# Tuning a minibinder against a DUF59 protein

The starting design was a 63-residue minibinder with two helices, set against a DUF59 domain-containing protein from an Armatimonadota bacterium. All structures and binding outcomes here were predicted by computer, and none was measured.

Target: MRQPWHRAADQPAADTPPASAPVVVAPPDEDAIREALRECYDPEIPINIIDLGLVYHIEVSPEGQVRLEMTLTAVGCPEADRLVAEVQERVEQVPGVTACTVALVWNPPWNPEMMSDEGRVMLRILGFG

Starting design: GNFSYMSKEEKEYALKELYKMSYRAKKRLARTKDPRRKERIKAQLEQIDDLIKELEKELEALQ

Predicted starting complex, target first:
Amino acid sequence: MRQPWHRAADQPAADTPPASAPVVVAPPDEDAIREALRECYDPEIPINIIDLGLVYHIEVSPEGQVRLEMTLTAVGCPEADRLVAEVQERVEQVPGVTACTVALVWNPPWNPEMMSDEGRVMLRILGFG
Amino acid sequence: GNFSYMSKEEKEYALKELYKMSYRAKKRLARTKDPRRKERIKAQLEQIDDLIKELEKELEALQ
């Protein structure tokens, strides 16, 4: 996008952006990140990772860098790397996100008490008890 | 119905999630080559479809 609205006499320096490229950013809303994550599903329990309570922490920097801590319902899941990659990709598509780092953490261990009320509804319907 | 303990809002939420589950299961089925895994995914889709049909019926009956 071309920058200046005002005319510089004889010097079209329109191709030089300011050093602090202000076109970038409001930092992303954590709620928008959580909504994107509702499209990510655990491979063993087919409930989204937000309703399962697998996302332990979301940090968002003013520059739009996101650090996300999450766990899995089971250790050694062969789908773990694919889920982490999907999480990273979806978060990076949220407006204002410039990068996402996903850390798998194992403490505290996940347990069913971490599920949202909505996740419990789904768990009951699916017959997992 | 089978879900009479659920509020209308809970039924609507569950139906939206089941539609997403169906879509994702169909995508998994298309990329899965192992015959045993394919059969498990097909069984999951049948279960999901049955749940969808029952919830749609119950929501329609509330109209």

The binder's first helix and the loop before it made most of the contacts. Binder F3, Y5, M6, E10, L18 and M21 lay along a largely hydrophobic target helix, from V121 to L126. Binder Y13 and E17 hydrogen-bonded to target Y41, N48 and D51, while binder K20 and R24 formed salt bridges with target E39 and E86.

Each design was compared with the template, meaning the best design up to that point.

## 1. Y13I and Q47L

Binder Y13 hydrogen-bonded to target D51 and packed against E118 and M122, while binder Q47 only grazed target L126. This variant's predicted affinity sank below the template's. L47 rested on L126, but I13 found no steady partner and the pose shifted. Losing tyrosine's reach and hydroxyl may have outweighed the new packing.

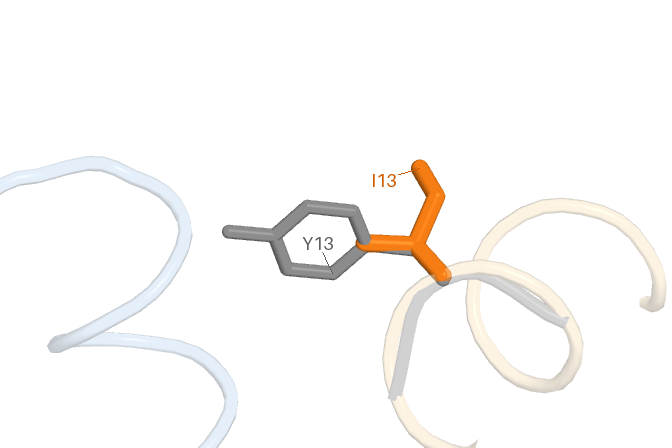
Y13I with the old binder laid onto the new pose, the old side chain gray and the new orange; target residues, blue in close-ups, are too distant to be drawn. In every panel, a dashed line is a polar contact in that particular model; the text follows the consensus of the predictions, so the two can differ.

## 2. Y5L and E17D

Binder Y5 leaned on target R124, and binder E17 hydrogen-bonded to target Y41 and N48 while touching M122. The variant was predicted to bind less tightly, and its placement was uncertain. Aspartate, one carbon shorter, might have fallen short of both hydrogen bonds, though Y5L could also have contributed.

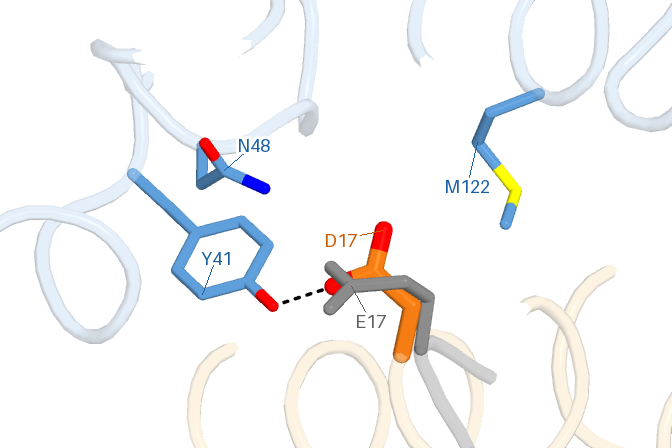
E17D with target Y41, N48 and M122.

## 3. L18F

Binder L18, in the first helix, sat against target M122. With phenylalanine there, modelled binding was worse. No reliable pose emerged, so the contacts could not say why; perhaps the ring fitted poorly among these neighbours.

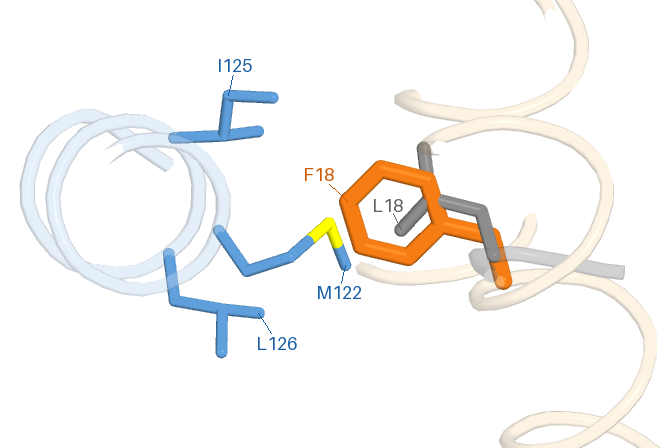
L18F with target M122, I125 and L126.

## 4. Y13D and E17D

Between them, binder Y13 and E17 supplied the hydrogen bonds to target Y41, N48 and D51. Under these swaps, the predicted interaction was strongly disfavoured, and the model could not place the binder with confidence. Two short acids may have missed those partners while being repelled by target D51 and E118.

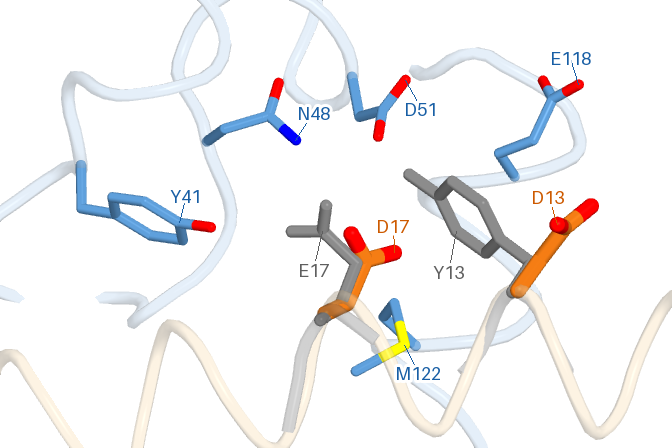
E17D and Y13D laid onto the earlier design's pose, with target Y41, N48, D51, E118 and M122.

## 5. M6F

Binder M6, in the opening loop, touched target V121 and I125. The variant's predicted affinity stayed about level, so the template was retained. F6 kept both contacts and reached target R124, suggesting that there was room for a ring.

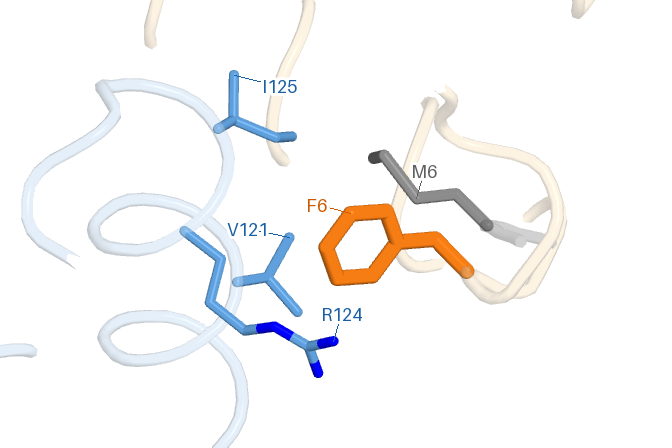
M6F with target V121, R124 and I125.

## 6. I48V

Binder I48, in the second helix, had no steady contact with the target. The variant was predicted to bind more tightly and became the template. V48 stayed clear of the target too, so contacts did not explain the gain. Removing one carbon may have changed how the binder's helices settled together.

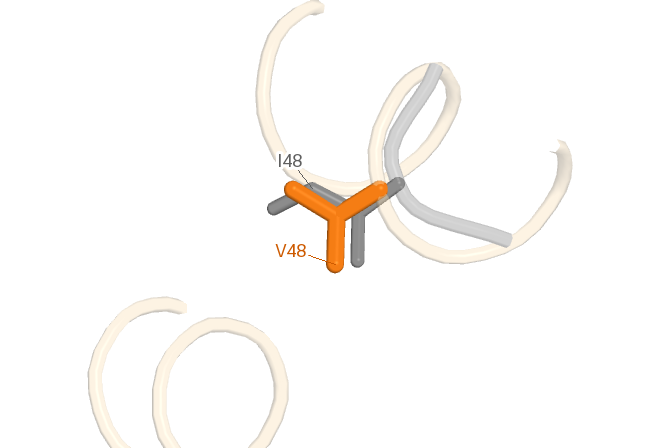
I48V, with no target residue near enough to draw.

## 7. L18V

In this template, binder L18 packed against target M122 and I125. With valine, computed binding was worse. V18 merely brushed those residues, although other binder side chains gained contacts. Valine was probably too short for this patch, and it also suits helices less well than leucine.

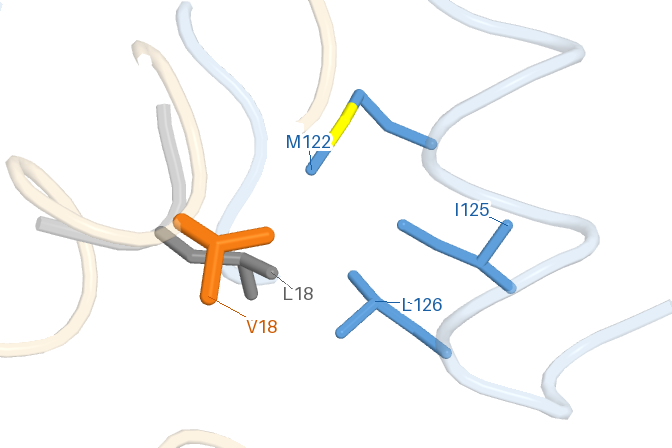
L18V with target M122, I125 and L126.

## 8. Y5H and R24F

Binder Y5 rested on target R124, and binder R24 on target Y41. These swaps disfavoured the predicted interaction. F24 packed against target E39 and Y41, but H5 held no steady contact, and binder Y13 lost a hydrogen bond to target N48. A looser loop or the loss of positive charge near E39 could each have been responsible.

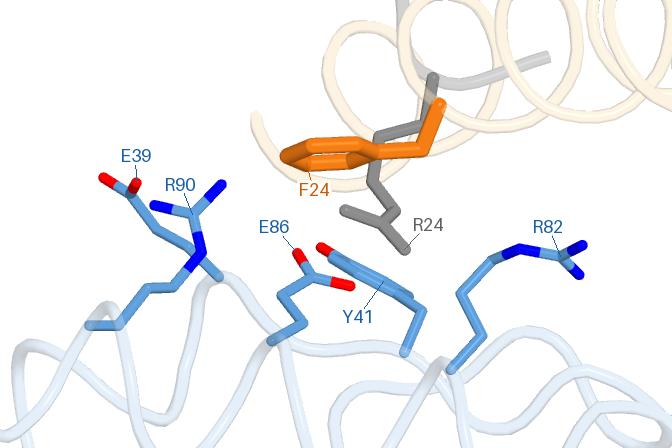
R24F with target E39, Y41, R82, E86 and R90.

## 9. K20A

Binder K20 made a salt bridge with target E39 and a hydrogen bond to the backbone of target R38. The variant's predicted affinity fell below the template's. A20 only skimmed target Y41, and binder Y13 again lost its bond to target N48. This site seemed to need lysine's length and positive charge.

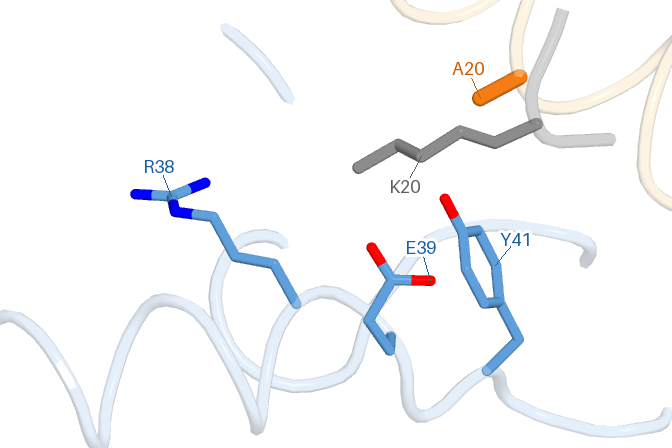
K20A with target R38, E39 and Y41.

## 10. Y13F and E17P

Binder Y13 hydrogen-bonded to target N48 and D51, and binder E17 to target Y41 and N48. The variant was predicted to bind far less tightly, with no trustworthy pose. Neither new side chain could make those bonds, and proline tends to break helices, so either swap or both could have done the damage.

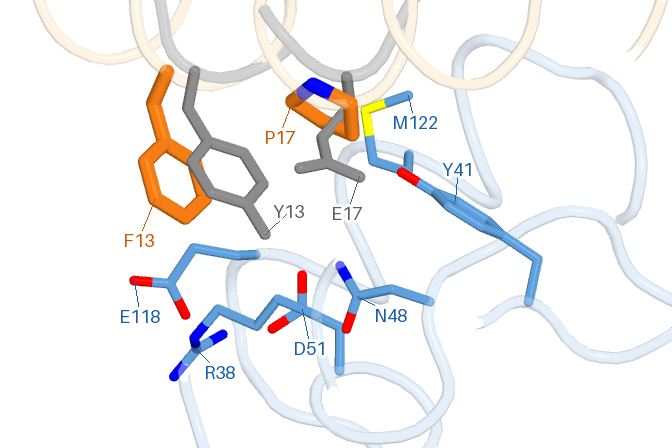
Y13F and E17P laid onto the earlier design's pose, with target R38, Y41, N48, D51, E118 and M122.

## 11. L18F and M21W

Binder L18 touched target M122 and I125, while binder M21 touched M122 and L126. Modelled binding was far better, and both swaps entered the template. F18 spread across target M122, I125 and L126, while W21 lay against target Y41 and P46.

The rings may have complemented each other, with F18 covering L126 as position 21 took up the neighbouring loop. L18F had fared worse in design 3, but that design also lacked I48V, and M21W was never tried alone. Neither swap could therefore take sole credit.

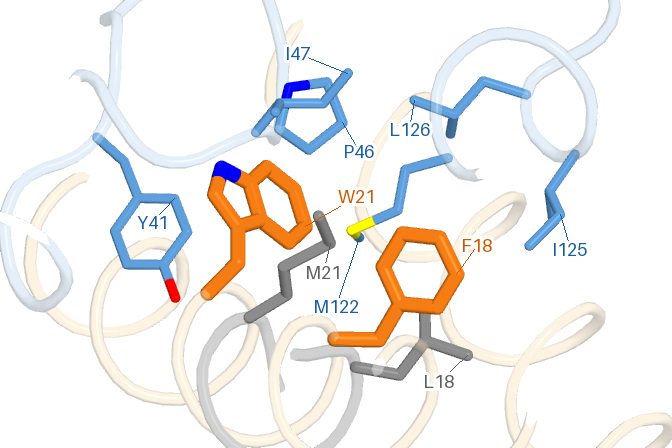
L18F and M21W with target Y41, P46, I47, M122, I125 and L126.

## 12. L62M

Binder L62, near the end of the second helix, had no lasting target contact. The predicted interaction was essentially unaffected, and the template stood. M62 also stayed off the target, as might be expected for a mild swap outside the interface.

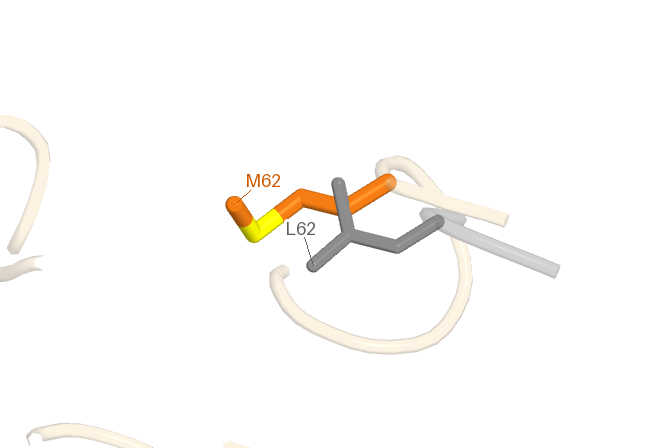
L62M, with no target residue near enough to draw.

## 13. F18H and Q47T

Binder F18 covered target M122, I125 and L126, and binder Q47 hydrogen-bonded to the backbone of L126. The variant's predicted affinity dropped far below the template's. H18 kept I125 and L126 but lost M122, and T47 had no steady contact. A polar ring on a hydrophobic patch and a missing hydrogen bond were both plausible costs.

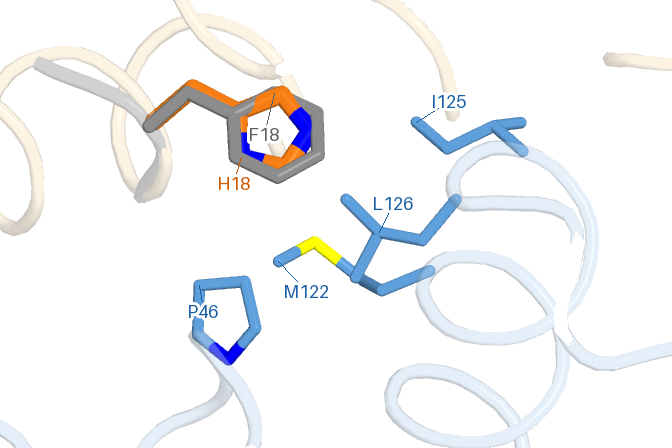
F18H with target P46, M122, I125 and L126.

## 14. Y13R

Binder Y13 now hydrogen-bonded to target R38, N48 and D51 and packed against D51, E118 and M122. The variant was predicted to bind less tightly. R13 kept only the E118 contact and formed no salt bridge, despite the nearby acids. This single swap suggested that tyrosine's ring and hydroxyl mattered more here than opposite charge.

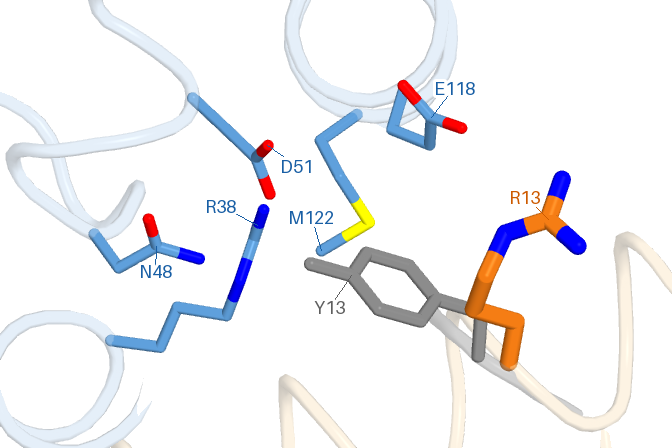
Y13R with target R38, N48, D51, E118 and M122.

## 15. M6F

Binder M6 still touched target V121 and I125, now in a template carrying I48V, L18F and M21W. Computed binding was better, and the swap was kept. F6 again added target R124, while binder F3 and Y5 lost their contacts with I125 and R124, so one ring seemed to take over their roles. The contacts did not reveal why a swap that was neutral in design 5 helped here, though the changed background presumably mattered.

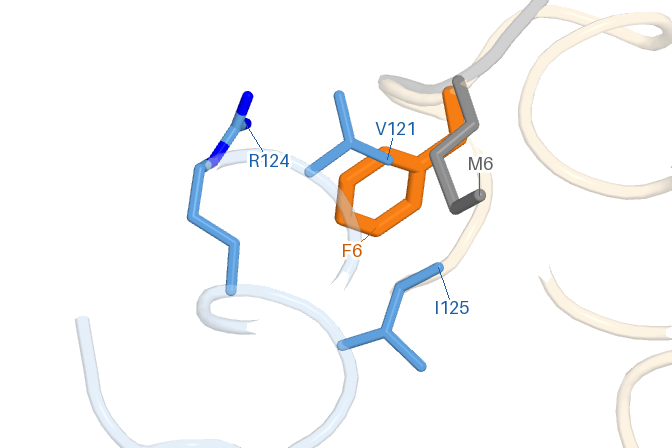
M6F with target V121, R124 and I125.

## 16. R36Y

Binder R36, in the second helix, made no steady target contact. Under this swap, the predicted interaction was about the same, so the template was unchanged. Y36 did not engage the target either, which probably explained the lack of effect.

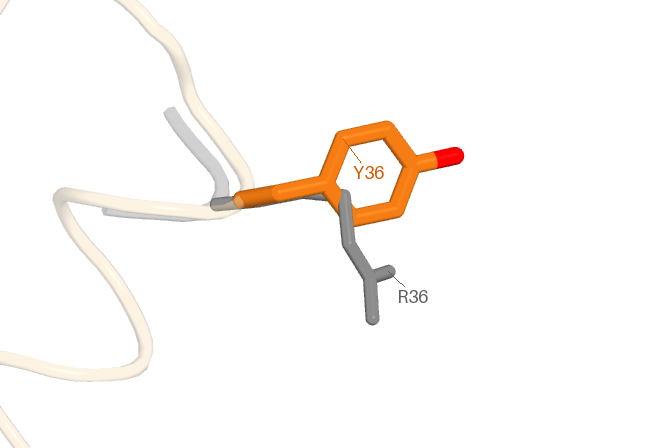
R36Y, with no target residue near enough to draw.

## What the target wanted

The best overall was design 15, carrying M6F, L18F, M21W and I48V. It was predicted to bind far better than the start, with a confidently modelled interface.

Final design: GNFSYFSKEEKEYALKEFYKWSYRAKKRLARTKDPRRKERIKAQLEQVDDLIKELEKELEALQ

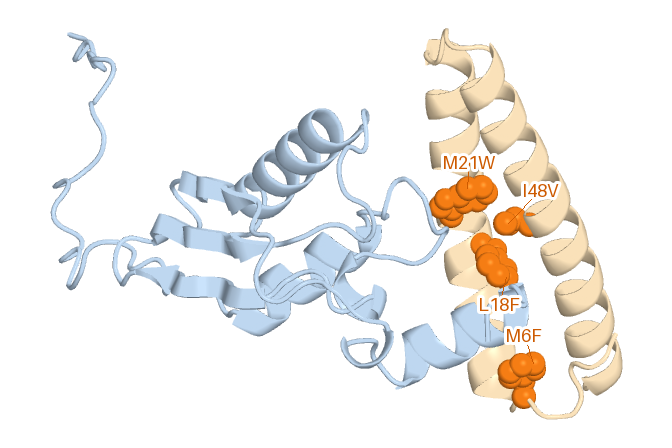
The final complex, with the target pale blue, the binder pale orange and side chains that differ from the start as orange spheres.

The predictions favoured large hydrophobic side chains on the target's nonpolar surface: binder F6 on target V121, R124 and I125, and binder F18 on target M122, I125 and L126, paired with binder W21 on target Y41 and P46. The phenylalanines helped only in later designs, so their value appeared to depend on context. Binder V48 was also favoured, without touching the target.

Beside that surface, the predictions favoured keeping side chains with the reach to make polar contacts. Binder Y13 hydrogen-bonded to target D51, and binder K20 paired with target E39, each supported by a single swap. Binder E17 bonded to target Y41 and N48, binder R24 to target E39 and E86, and binder Q47 to the backbone of target L126, but these were only changed alongside other residues, so the evidence was weaker.

The predictions argued against replacing binder Y13, removing lysine at 20, or shrinking position 18. Less certainly, they disfavoured histidine at 18 and aspartate or proline at 17. Swaps at binder positions 36 and 62, away from the interface, offered no predicted gain.